Mutating a minibinder against an archaeal Beta-Ig-H3/fasciclin protein

The surface covered by this 75-residue minibinder was a patch of helix, strands and loops on a Beta-Ig-H3/fasciclin protein from Euryarchaeota. All structures and outcomes described here came from computer modelling, and none was verified by experiment.

Target sequence: MKSILATLRESGSFDVFLDLVRTAGMEERLSTEGPYTLFVPDDDAFHEISRPELEAIRRNADRLGDTLNYHIVPGVHSMIDLLGIRTLRSLQGGDLAVEVAPEGVLVNDVAVVEADAWCTNGICHAVSALLLPPVARAVAVHG

Starting binder sequence: MTREEIIEFLEREADEKVEYFYRTGRTIVVKYRFRNDEDGDEIFVILVISREGDRIRAVAYIEENGDRSIIELLR

A model of the two together, with the target as the first chain:
Amino acid sequence: MKSILATLRESGSFDVFLDLVRTAGMEERLSTEGPYTLFVPDDDAFHEISRPELEAIRRNADRLGDTLNYHIVPGVHSMIDLLGIRTLRSLQGGDLAVEVAPEGVLVNDVAVVEADAWCTNGICHAVSALLLPPVARAVAVHG
Amino acid sequence: MTREEIIEFLEREADEKVEYFYRTGRTIVVKYRFRNDEDGDEIFVILVISREGDRIRAVAYIEENGDRSIIELLR
Repeated sequence: MKSILATLRESGSFDVFLDLVRTAGMEERLSTEGPYTLFVPDDDAFHEISRPELEAIRRNADRLGDTLNYHIVPGVHSMIDLLGIRTLRSLQGGDLAVEVAPEGVLVNDVAVVEADAWCTNGICHAVSALLLPPVARAVAVHG
Repeated sequence: MTREEIIEFLEREADEKVEYFYRTGRTIVVKYRFRNDEDGDEIFVILVISREGDRIRAVAYIEENGDRSIIELLR
């Protein structure tokens, strides 16, 4: 059994996500910290986001860090655990909504496509799209 | 055993078509959907089978019209 970081590297299916982690300087978090539940988009999942939007996230260090932390939840939540959970609090501070639906287990309407990859410092679930933190609505009622 | 062989086994045991299936390491997730002919309501079941050490856990999530239950089938 390997760390989250090592598990993702060995798979070969998470190269885009791993590049974002390296760019953000978050490799140690995924190798030594935890225990965590990581919702991790595989490389195919990045077809759901436009290249300009992904680059906008990547080149803004605060936004990239927030986005990556939004994929991380404290504690170990297996697929069986997720069946009974409605909300998880991410390291970013925003909530992830968990829904069990006819099309599968969804996190913010994003499907879990592979689950229960156990690691020394947590557990990984592959998801079908990058999870985007909720944008705080600065809707001022301007009169 | 191949993915197709597992699906065929599960469909035979459940007498229903498997609509969703994936397998990771020690966890299998299978989905079934039923339609109640009398009132047209749909019931869906997600069965998760996971090996934890020497034990096998099997948990069913069942939902009908927003009513949900979670039943552990093996202990």

The target's helix presented the hydrophobic residues M79, I80 and L83. Beside it lay V100, A101 and P102, running from a strand into a loop, and another strand carried the acidic E114 and D116. The binder met this surface mainly with one face of its four-stranded sheet. Each mutant was made from the working design, the best sequence up to that point, and compared with it. Mutated positions always belong to the binder.

Mutant 1. Y61W was built from the starting design and was predicted to be the stronger binder. In the third strand, the tyrosine had rested against target L83 and V100. Tryptophan kept V100 and gave up L83, but reached A101 and P102, so its broader ring may have covered that hydrophobic stretch better. Binder K31 also moved its hydrogen bond from the backbone of target P102 to that of E103, while binder F44 lost touch with target V100. Y61W was carried forward.

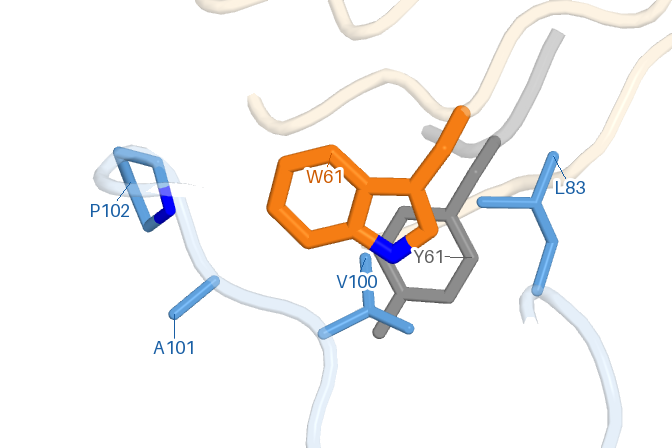
Y61W beside target L83, V100, A101 and P102, with the old side chain in gray, the new one in orange and target residues in blue. These views use one predicted model apiece and draw its polar contacts as dashes; a bond that most other predictions lack is treated as absent in the text.

Mutant 2. With T24I, the modelled association deteriorated sharply. T24, just ahead of the loop leading into the first strand, had touched target A115 and hydrogen-bonded to its backbone. With isoleucine, the binder could no longer be placed reliably on the target. Isoleucine is bulkier and has no hydroxyl, and either difference could have been responsible.

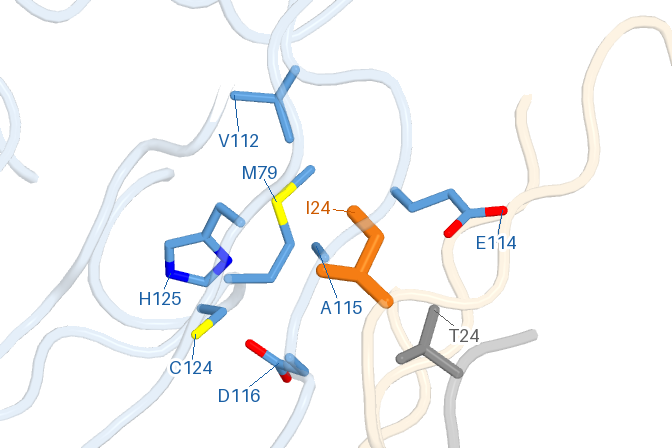
T24I, overlaid on the earlier pose, near target E114, A115 and D116.

Mutant 3. R57G showed much poorer predicted binding. The arginine, in the third strand, had lain against target I80, and without it the model found no dependable binding position. The hydrocarbon stem of arginine can cover a hydrophobic neighbor, which glycine cannot do. Glycine also tends to destabilize strands.

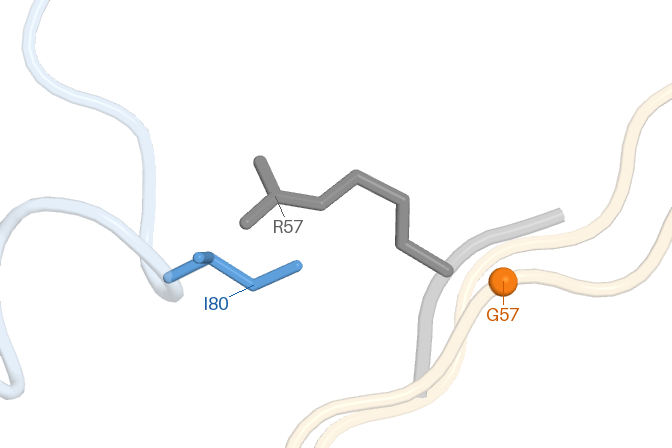
R57G, overlaid on the earlier pose, beside target I80.

Mutant 4. Computationally, the binder carrying T24V/R57A bound very unfavorably compared with the working design. The contacts of T24 with target A115 and of R57 with target I80 gave way to an uncertain placement of the whole binder. Valine has the shape of threonine without its hydroxyl, and alanine lacks the reach of arginine. Both explanations fitted the preceding mutants, but their shares could not be separated.

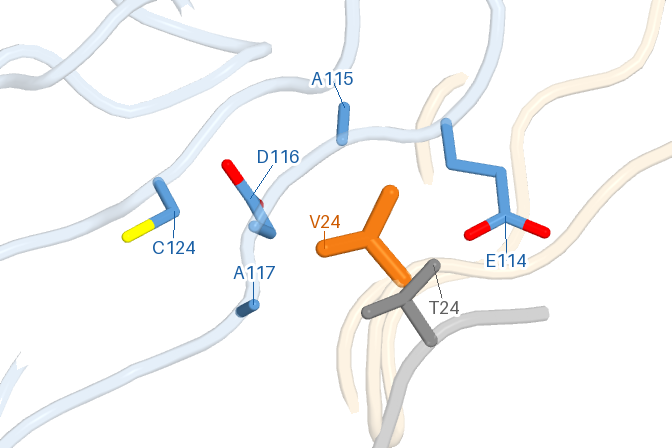
T24V, overlaid on the earlier pose, near target E114, A115 and D116.

Mutant 5. Once F44R was made, the predicted interaction was severely undermined. F44, in the second strand, had sat against target P102, whereas the mutant had no convincing arrangement on the target. Aromatic rings stack well on proline, and a flexible, charged side chain was probably a poor substitute.

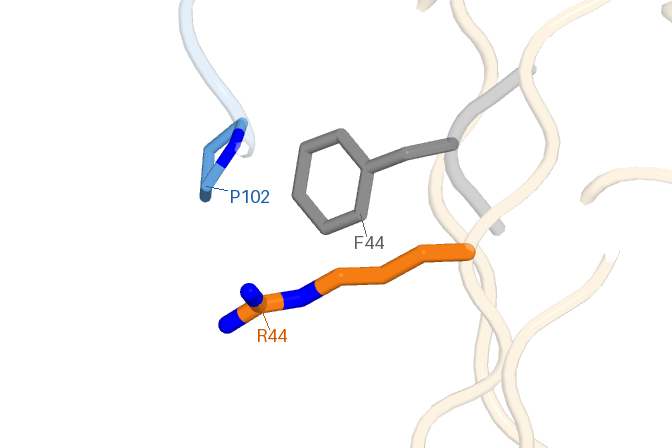
F44R beside target P102.

Mutant 6. R68S was predicted to be neither stronger nor weaker than the working design. The arginine, in the fourth strand, had only grazed target V100, and serine made no lasting contact. The position apparently contributed little, and R68 was retained.

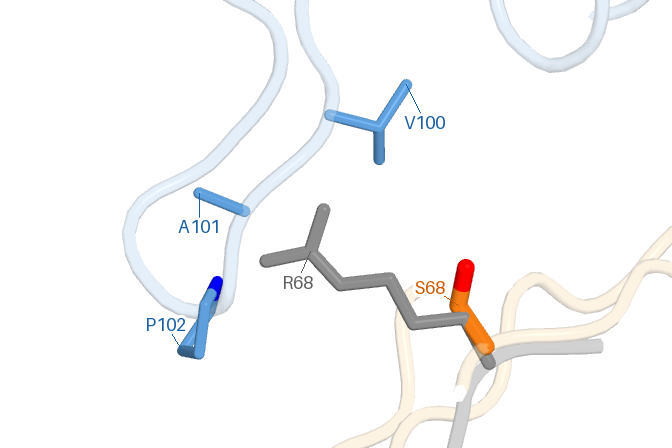
R68S near target V100, A101 and P102.

Mutant 7. With I70M, the computed association worsened greatly. I70, also in the fourth strand, had leaned on target L83, and with methionine the binding position became unclear. Both residues are hydrophobic, which suggested that the stiff, branched shape of isoleucine mattered.

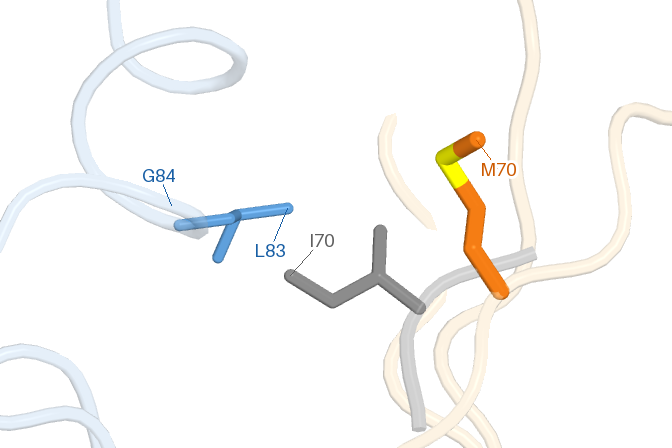
I70M, overlaid on the earlier pose, near target L83 and G84.

Mutant 8. F44E/I46K showed far poorer binding in the model. These second-strand residues had contacted target P102 and G104, respectively, and the mutant could not be positioned with any certainty. Bringing charges against a largely nonpolar surface is usually costly because they must shed water, although neither mutation could be blamed individually.

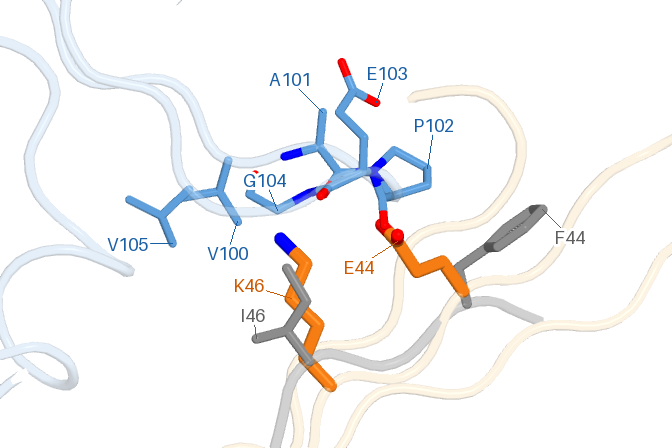
I46K and F44E, overlaid on the earlier pose, near target V100, P102 and G104.

Mutant 9. In the prediction, the binder carrying K31H bound favorably compared with the working design. In the first strand, histidine touched target E103 and hydrogen-bonded to its backbone, just as lysine had. The changes lay elsewhere: binder S50 gained a contact with target I80 and a hydrogen bond to D116, and binder W61 reached target L83. Meanwhile, binder Y22 lost target V113 and E114, and binder T24 lost its hydrogen bond to target A115. The compact histidine may have let the sheet settle closer to the target helix. K31H joined Y61W in the working design.

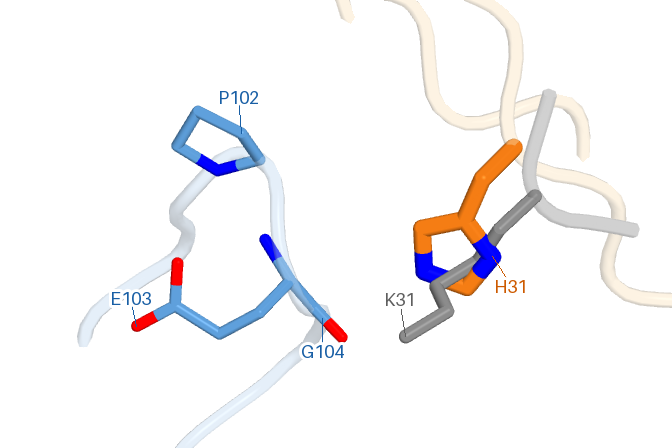
K31H beside target P102, E103 and G104.

Mutant 10. Once I46V/W61Y was made, the modelled interaction was strengthened. Position 46 exchanged target G104 for V100. The restored tyrosine kept target L83 and V100 but released A101 and P102. Binder F44 gained target V100 and A101, while binder S50 lost its recent contacts. The smaller pair perhaps left F44 room to fit around V100, but neither mutation could be credited alone. Both were kept, so the working design now differed from the start by K31H/I46V.

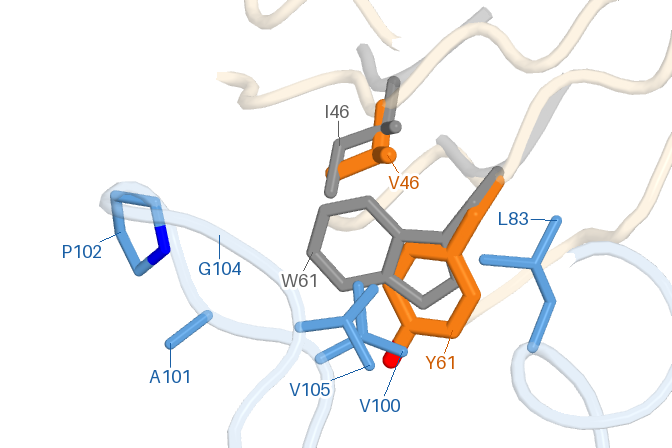
W61Y and I46V near target L83, V100, A101, P102 and G104.

Mutant 11. R26I was predicted to be by far the weaker binder. This loop arginine had just brushed target E114. Isoleucine instead met target W118, and binder Y22 gained target M79, V113 and E114. These added contacts did not explain the decline. One possibility was that a positive, water-compatible residue better suited a loop near the target's acidic strand.

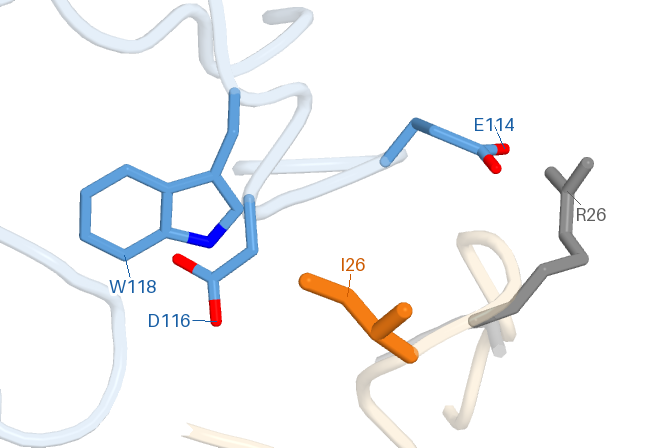
R26I near target E114, D116 and W118.

Mutant 12. With S50A, the computed association seemed to hold. The serine, in the second strand, had been only marginally in contact with target I80 and D116. Alanine settled against I80, and binder R26 formed a salt bridge with target E114. Either small residue appeared acceptable, and S50 stayed.

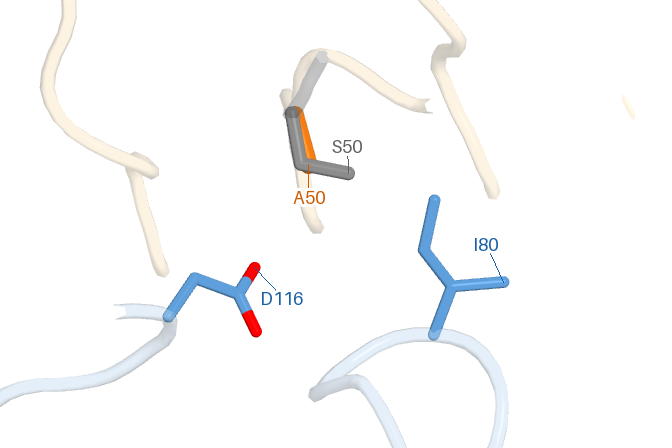
S50A near target I80 and D116.

Mutant 13. I70L showed much poorer predicted binding. Leucine touched target L83 just as isoleucine had, so the contacts offered no explanation. Like methionine, however, leucine lacks the branch next to the backbone that suits isoleucine to a strand.

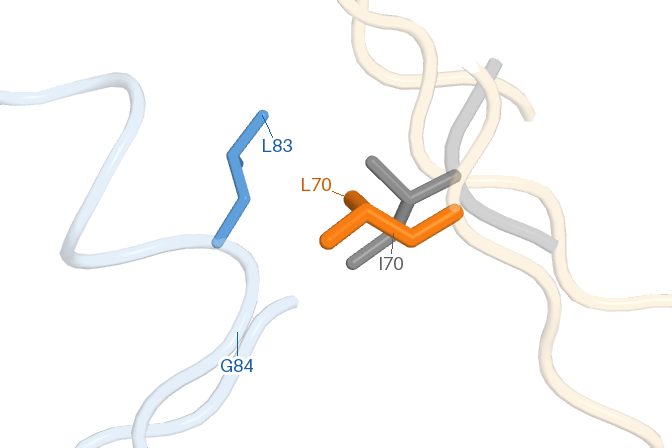
I70L near target L83 and G84.

Mutant 14. Computationally, the binder carrying V45A fell far short of the working design. Neither valine nor alanine at this second-strand position made a persistent target contact, yet binder I70 lost its contact with target L83. Side chains alternate sides along a strand, so V45 probably faced the binder's core and supported the sheet from behind.

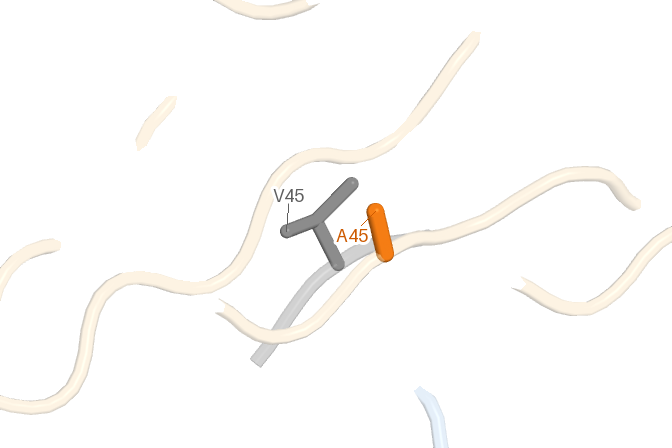
V45A, with no target residue close enough to be drawn.

Mutant 15. Once V46A was made, the predicted interaction was badly weakened. Valine had fitted against target V100, which alanine scarcely reached, and a new contact between binder T27 and target M79 did not compensate. Isoleucine and valine had both served here, so alanine was probably too small to fill the space.

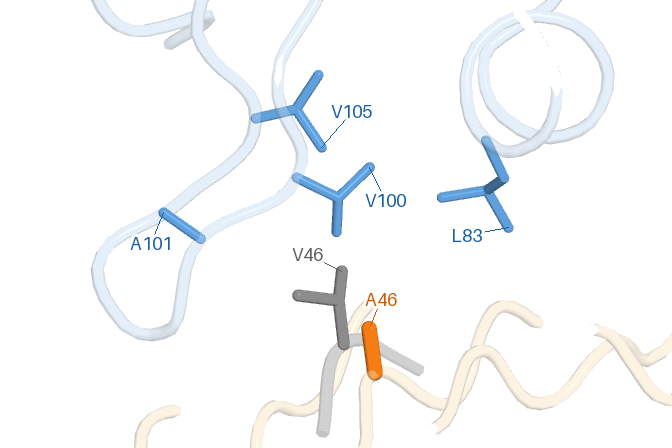
V46A near target L83, V100, A101 and V105.

Mutant 16. I70M, now built on the K31H/I46V design, was again predicted to be much the weaker binder. This time methionine kept the contact with target L83 and added G84. Binder Y22 gained target V113, and binder T24 touched target E114 and regained its hydrogen bond to A115. These gains could not account for the result, which again pointed to a preference for the shape of isoleucine.

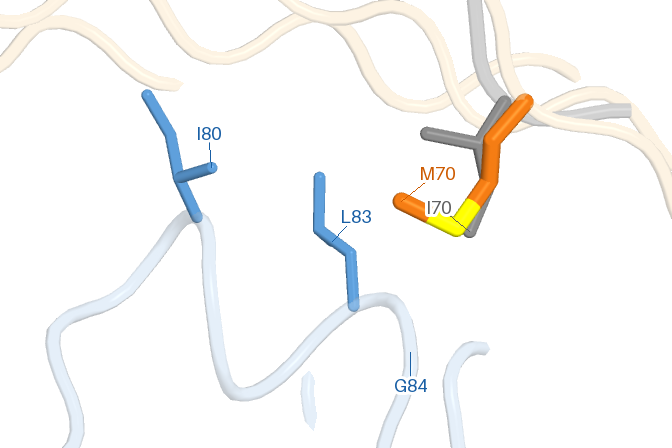
I70M near target I80, L83 and G84.

Mutant 17. With R57P, the modelled association deteriorated drastically. Arginine had still been lying against target I80, and with proline the binder had no well-defined place on the target. Proline lacks the backbone hydrogen that strand pairing needs and, like glycine and alanine, has no long side chain to extend over I80.

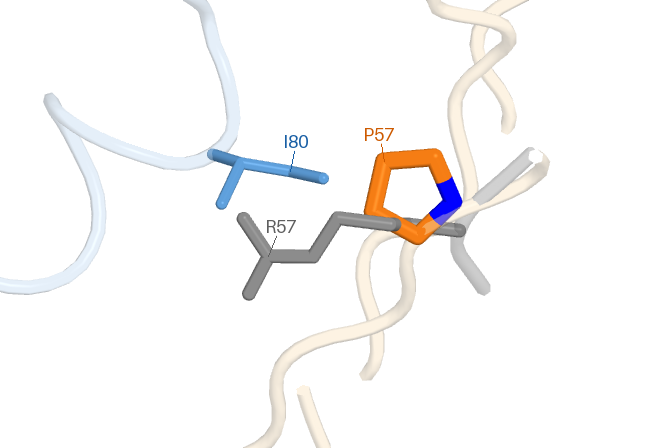
R57P beside target I80.

The best design overall was mutant 10, which differed from the start only by K31H/I46V. It was predicted to bind far better than the starting design, and its interface was modelled with confidence.

Final binder sequence: MTREEIIEFLEREADEKVEYFYRTGRTIVVHYRFRNDEDGDEIFVVLVISREGDRIRAVAYIEENGDRSIIELLR

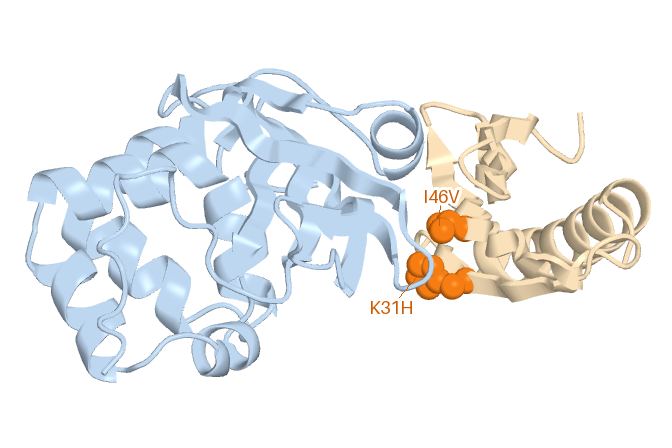
The final complex, with the target in pale blue, the binder in pale orange and the side chains that differ from the start as orange spheres.

For this target, the predictions favored a well-supported sheet with a closely fitted hydrophobic face. Against the target's M79, I80 and L83, the binder presented V29, V48 and V59, which were never varied, along with the long side chain of R57 and, specifically, isoleucine at 70. Around target V100, A101 and P102, the preferred binder residues were an aromatic at 44, a medium-sized branched residue at 46 and an aromatic at 61, with the best design pairing V46 and Y61. At the rim, histidine was favored over lysine at binder position 31, ending up beside target G104. Near the target's acidic strand, the predictions supported keeping binder T24 and R26, while the unvaried T27 hydrogen-bonded to target D116. Binder positions 50 and 68 each tolerated a small substitute.

The predictions argued against charges on the hydrophobic face, hydrophobic replacements at 24 or 26, glycine or proline at 57, and alanine at 45 or 46. Additional contacts alone were a poor guide, since several mutants gained them and were still predicted to bind much worse.